Seventeen side-chain lessons would be a count-based title, so consider simply the protein: designing a nanobody against a terminase

The target is a terminase from Alphaproteobacteria, possibly a single domain of it: MTRLSEMPQATQAGILCNDPQFQKFAATKSGFRGGQFTAQAAAEYLRTTCKIKSRRDLNTDTDAQTNFNALQTEFDAWRGKIASQR

The starting nanobody, numbered sequentially along its chain, is: QVQLQESGGGLVQPGGSLRLSCAASGLTDNTYLMSWYRQAPGKERELVATTFIRTGVTQYADSVKGRFTISRDNAKNTVSLQMNSLKPEDTAVYYCNLKRYEGGRFYDYWGQGTQVTVSS

Predicted starting complex, target first:
């Protein structure tokens, strides 16, 4: 988590789309009970929720950055804030 | 204000086909998902198919793969579900759903439903 926040947001998004936990989160939020998106579908979910065509838009589009920050907060909430609570 | 209207339900014999449509209004962009859910009597509502409106990427429930096809017409903000090789177990009320993620909030919108009955 800390290392993710140190990277450009487009890079963070790319790592997230290949993260199995994010793929499960995206599937769950899209209504697929117990499912897991492919990396391709997780990328579409991210682009749709951030309102972008390409992940590199996260490096320059302020509205997209706000949407991405909100998405990351929702994902963190979904998986639990583990380090501070253990 | 987002509104969804389903149409195309009806009575069909086993092996037959139906095409459902869902028209969406009150939208300002195409950054959302549209899905079809169904609910049979005495059962929980279940997801059938979903599509990302901007790109057309889709996912299906295992029970309908190969038989149902979701498609979109972005010019009319309409999503369709082509249902082929229908079986009695497909009998249900079919609901259109729209999911929109904005400003850290997740918005869910539902249509009124359209009845599909597969019976001899």
């Amino acid at each position: 988590m800390t290392r993710l926040s140190e990277m450009p947001q487009a890079t963070q998004a790319g790592i997230l789309c290949n993260d199995p936990q994010f793929q499960k989160f995206a599937a769950t939020k899209s209504g697929f009970r117990g499912g897991q998106f492919t990396a391709q579908a997780a990328a579409e979910y991210l682009r749709t929720t951030c309102k972008i065509k390409s992940r590199r838009d996260l490096n320059t589009d302020t509205d997209a950055q706000t949407n991405f920050n909100a998405l990351q907060t929702e994902f963190d909430a979904w998986r639990g804030k583990i380090a501070s609570q253990r | 204000q987002v509104q969804l209207q389903e149409s195309g339900g009806g009575l069909v014999q086993p092996g037959g086909s139906l095409r459902l449509s869902c028209a969406a209004s009150g939208l300002t962009d195409n950054t959302y998902l549209m899905s079809w859910y169904r609910q049979a009597p005495g059962k929980e509502r279940e997801l059938v198919a979903t599509t990302f409106i901007r790109t057309g990427v889709t996912q299906y429930a295992d029970s309908v793969k190969g038989r149902f096809t979701i498609s979109r017409d972005n010019a009319k903000n309409t999503v369709s579900l082509q249902m082929n090789s229908l079986k009695p177990e497909d009998t249900a009320v079919y609901y259109c759903n729209l999911k929109r993620y904005e400003g850290g909030r997740f918005y869910d919108y539902w249509g009124q439903g359209t009845q599909v009955t597969v019976s001899s």

Nothing here was tested at the bench, so all structures and all effects on binding are computed predictions.

What does G103Y, a swap in the binder's CDR3, do to the starting design?

Result: Predicted binding is essentially unchanged. Glycine only grazes the target's N67 and A70, and tyrosine only grazes N67, so the ring finds little to hold. The starting design remains the parent sequence, the best so far and the base for the next variant.

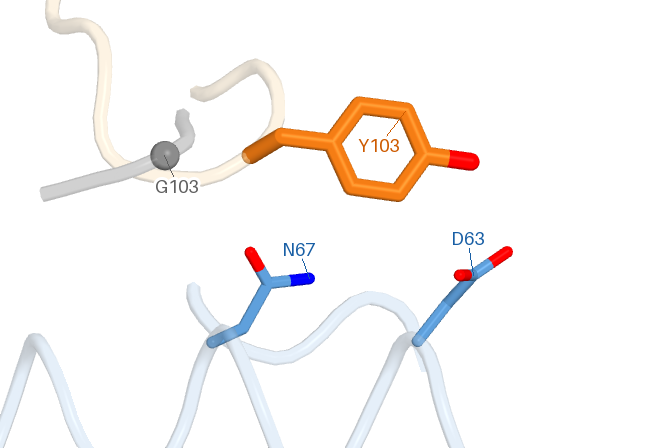
G103Y near target D63 and N67, with the old side chain gray, the new one orange and target residues blue. Here and below, any dashes link polar atoms that lie close in one sampled model; the description keeps to bonds found in a majority of the models.

How does the variant F52N, in CDR2, fare?

Result: It is a predicted loss. Phenylalanine rests against target F37, E44 and Y45, whereas with asparagine the binder cannot be placed reliably. A small polar amide is probably a poor partner for this aromatic patch. F52 stays.

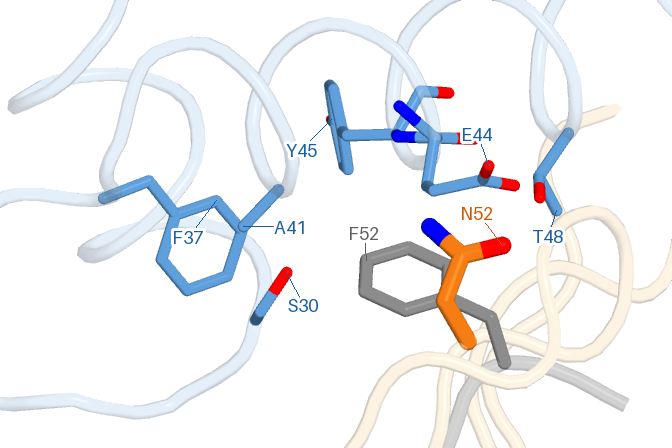
F52N laid onto the earlier pose, with target S30, F37, A41, E44, Y45 and T48.

What about R100L and F106P together in CDR3?

Result: The score shows no real difference. Neither residue at 100 keeps hold of the target, and proline lies against target K29 as phenylalanine did. The backbone of binder G104 gains a hydrogen bond to target Y45, and binder R105 a salt bridge to target E74, without net benefit. Neither swap is kept.

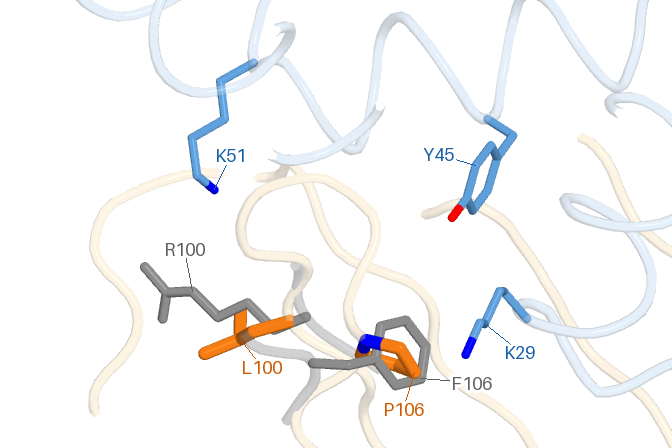
F106P and R100L, with target K29, Y45 and K51.

Suppose we introduce two aspartates, T31D in CDR1 and T55D in CDR2?

Result: The pair is predicted to weaken binding. T31 lay against target K51, and T55 both touched and hydrogen-bonded to target E44; the variant has no dependable pose. Repulsion between D55 and that glutamate is plausible, though the swaps are not separated. Both are dropped.

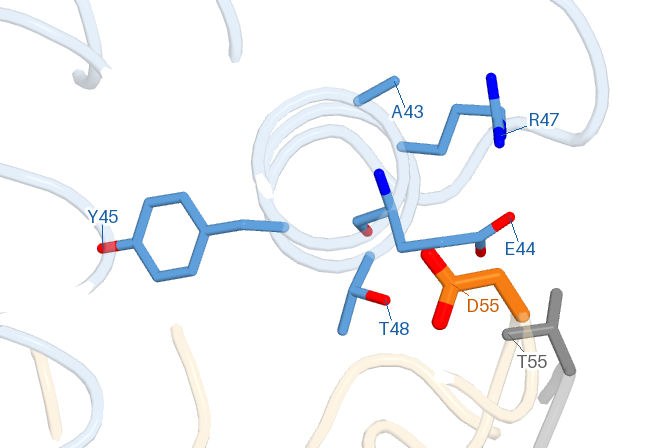
T55D laid onto the earlier pose, with target A43, E44, Y45, R47 and T48.

What follows from V57L in CDR2?

Result: This is a predicted gain. Valine touches target E44, while the longer leucine also reaches A41, probably burying more of that helix. Binder Y101 also settles against target A70. L57 enters the parent sequence.

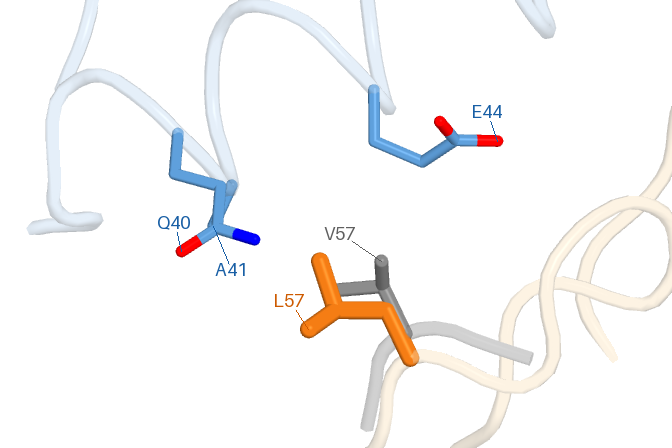
V57L beside target Q40, A41 and E44.

How does F106W in CDR3 compare?

Result: It is inferior by the score. Phenylalanine contacts target K29 and Y45; tryptophan hydrogen-bonds to Y45 and lies against Y45, T48 and T49. However, binder Y101 loses its packing and backbone hydrogen bond with target A70, and binder E44 loses a salt bridge to target R33. The larger ring may cost more elsewhere than it earns locally. F106 stays.

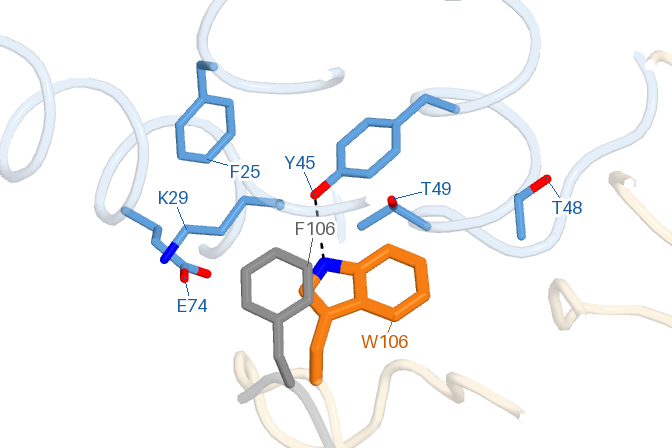
F106W with target F25, K29, Y45, T48, T49 and E74.

What happens with the neighboring CDR1 swaps Y32L and L33S?

Result: Together they are predicted to strengthen binding. Tyrosine only brushed target T48, but leucine sits against E44 and T48. Position 33 gives up its contact with target S30 and just skims F32.

The binder shifts: its K99 now hydrogen-bonds to the backbone of target S30 and G31, and its F52 reaches target A41, while its D29 and T31 release target K51. Smaller side chains may permit a better seating, though neither swap can take the credit alone. Both join the parent sequence.

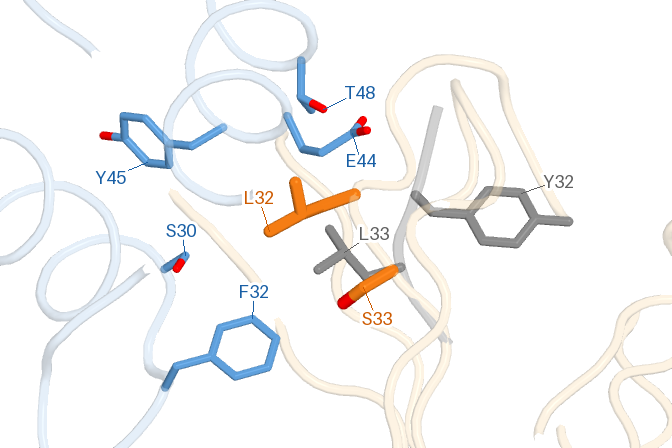
Y32L and L33S, with the old binder laid onto the new pose, near target S30, F32, E44, Y45 and T48.

Where does combining T31D with F52W lead?

Result: The prediction hardly moves. Either residue at 31 merely brushes target T48. Tryptophan keeps phenylalanine's contacts with target A41 and E44 and adds F32, while binder N30 gains a hydrogen bond to target K51. Position 52 seems to have room for a larger ring, but the parent sequence is unchanged.

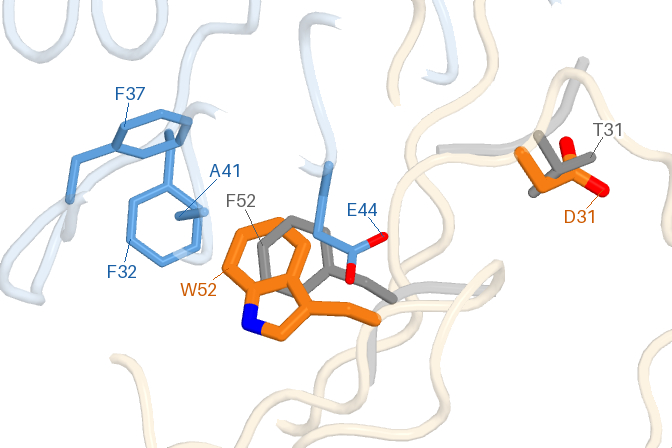
F52W and T31D, with target F32, F37, A41 and E44.

And F106K?

Result: The predicted loss is large. In the shifted pose, phenylalanine covers target S30, Y45, T48 and T49; with lysine, no trustworthy complex emerges. A flexible, charged chain probably cannot replace a nonpolar surface here. The swap is discarded.

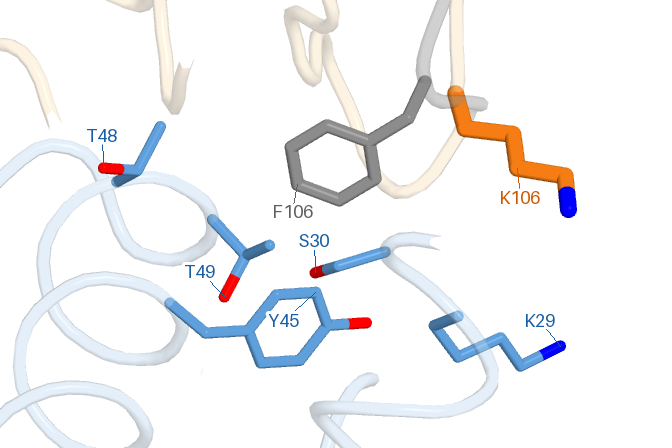
F106K with target K29, S30, Y45, T48 and T49.

What do L32S in CDR1 and T55I in CDR2 do together?

Result: They are predicted to weaken binding sharply. Serine loses leucine's hold on target E44 and T48. Isoleucine still touches E44 but lacks the hydroxyl for threonine's hydrogen bond. Either loss could matter, and neither swap is kept.

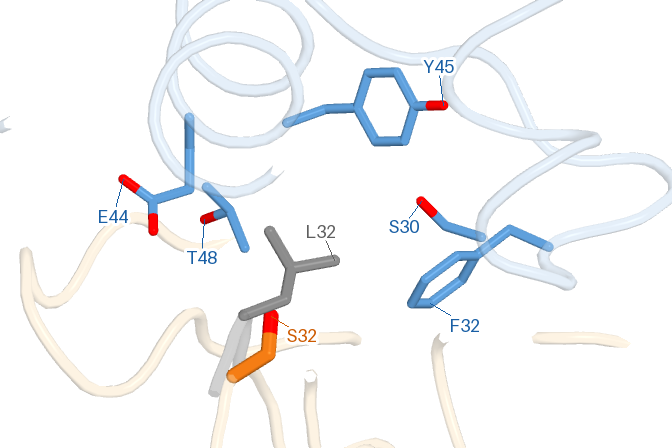
L32S with target S30, F32, E44, Y45 and T48.

How does S33H in CDR1 turn out?

Result: This variant is far inferior by the score. Serine scarcely meets target F32, yet histidine leaves the pose uncertain. Leucine was accommodated in the earlier pose, so the present one may simply lack room for a ring. S33 stays.

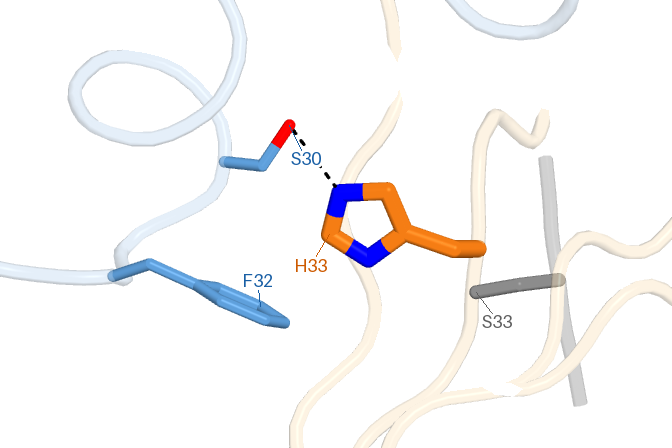
S33H near target S30 and F32.

What is the effect of R54S in CDR2?

Result: Binding is predicted to strengthen. Arginine lay against target R47 and T48 and hydrogen-bonded to the backbone of I52. Serine instead hydrogen-bonds to R47. Removing a positive charge next to target R47, K51 and K53 may outweigh the lost contacts. The parent sequence takes S54.

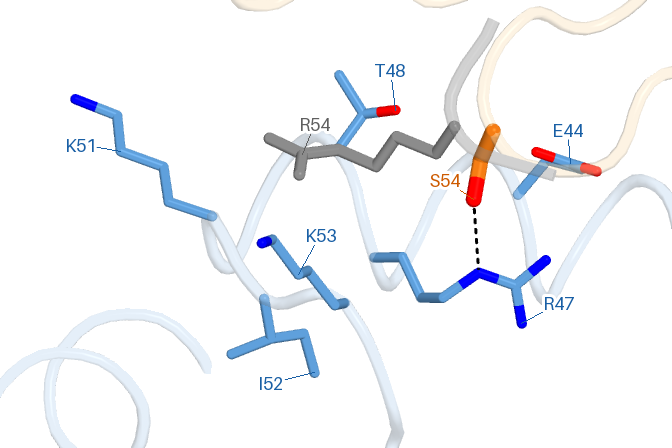
R54S with target E44, R47, T48, K51, I52 and K53.

What if we make F52K?

Result: A large predicted loss follows. Phenylalanine now nestles among target F32, F37, A41 and E44, and the lysine variant finds no convincing placement. Despite the nearby glutamate, burying a charge in this largely nonpolar patch is probably costly. F52 stays.

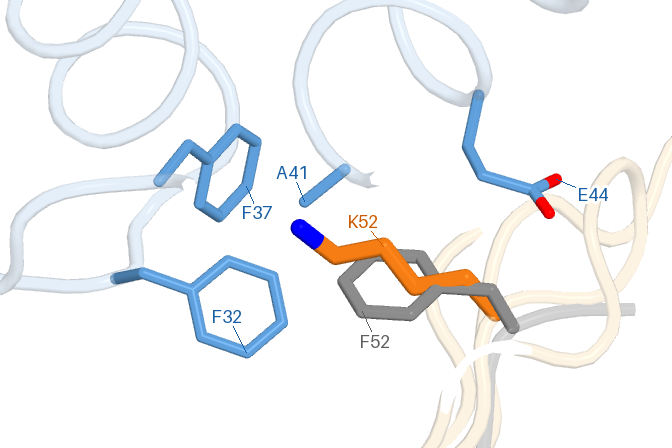
F52K laid onto the earlier pose, with target F32, F37, A41 and E44.

And F52M at the same position?

Result: It is about level by the score. Methionine keeps target F32, F37 and E44 and trades A41 for Y45. The binder shifts, gaining contacts through CDR1 but losing others, including the bond from its S54 to target R47. Nonpolar bulk seems to matter more than aromaticity. The parent sequence keeps phenylalanine.

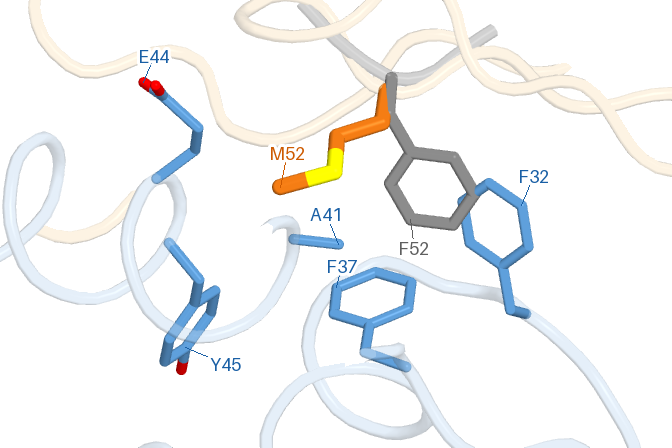
F52M, with the old binder laid onto the new pose, among target F32, F37, A41, E44 and Y45.

What comes of G56Q in CDR2 with K99S in CDR3?

Result: The two bring a predicted loss. Glycine skimmed target E44, and glutamine makes no lasting contact. Lysine lay along target S30 and F32 and hydrogen-bonded to the backbone of S30 and G31; serine retains only the S30 bond. Binder Y37 gains contacts with target R33, but binder S54 lets go of target R47. Lost reach at 99 is a plausible cause, and both swaps are dropped.

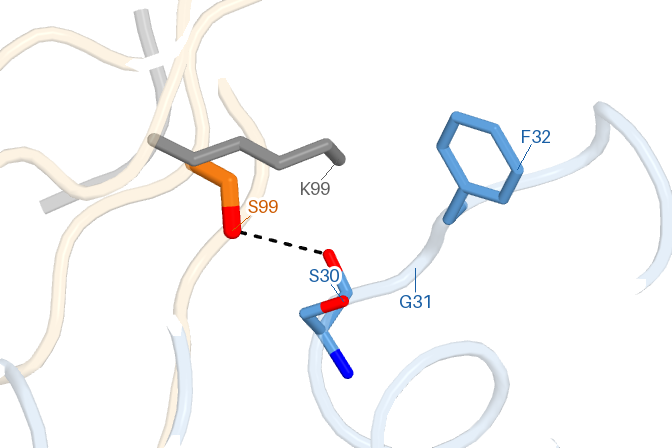
K99S with target S30, G31 and F32.

How do F52V in CDR2 and Y101W in CDR3 fare together?

Result: The variant is inferior by the score. Valine retains target F32 and F37 and adds S30, but loses A41 and E44. Tryptophan leaves tyrosine's contact with target T48, keeps T49, bonds to its backbone and reaches A70, L71 and E74. The binder shifts, pulling its L32 off target E44 and T48. The new contacts apparently fail to compensate, though blame cannot be divided. Neither swap is kept.

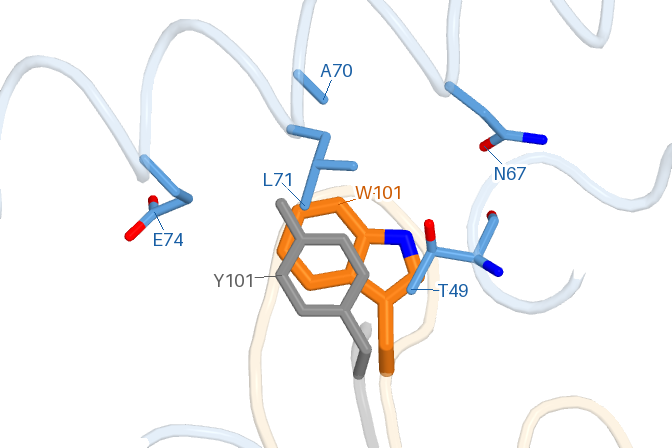
Y101W, with the old binder laid onto the new pose, near target T49, N67, A70, L71 and E74.

What does K99G do on its own?

Result: It is predicted to weaken binding greatly. Glycine loses all of lysine's steady contacts with target S30, G31 and F32. Binder F106 also leaves target Y45 and T48, and new hydrogen bonds elsewhere do not make up for it. Lysine probably anchors the target loop and helps seat CDR3, so it stays.

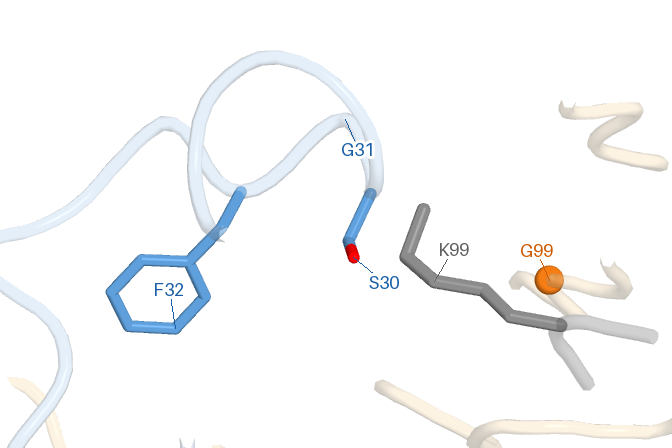
K99G with target S30, G31 and F32.

The best design carries Y32L, L33S, R54S and V57L. It is far superior to the start by the score, with a moderately confident predicted interface: QVQLQESGGGLVQPGGSLRLSCAASGLTDNTLSMSWYRQAPGKERELVATTFISTGLTQYADSVKGRFTISRDNAKNTVSLQMNSLKPEDTAVYYCNLKRYEGGRFYDYWGQGTQVTVSS

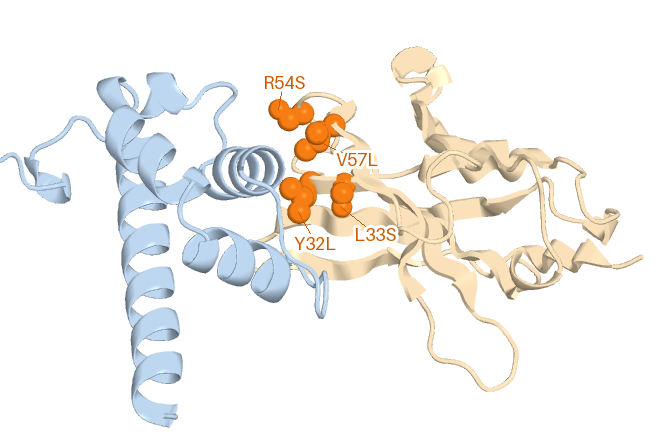
The final complex, with the target pale blue, the binder pale orange and the changed side chains as orange spheres.

What, then, does this target want? The predictions favor a large nonpolar side chain at binder position 52, against target F32, F37, A41 and E44, with binder L47 and T50 also covering F32. Along the target helix they favor leucine at 57 by Q40 and A41, leucine at 32 by E44 and T48, and the rings of binder Y101 and F106 over T48 and T49. The favored polar partners are lysine at 99 for the target's S30 and G31 backbone, threonine at 55 for its E44 and serine at 54 for its R47, with a small residue at 33.

They disfavor asparagine or lysine at 52, lysine or tryptophan at 106, histidine at 33, arginine at 54 and shortening K99. Evidence on 32 and 55 comes only from paired swaps, and extra contacts are no assurance of a predicted gain.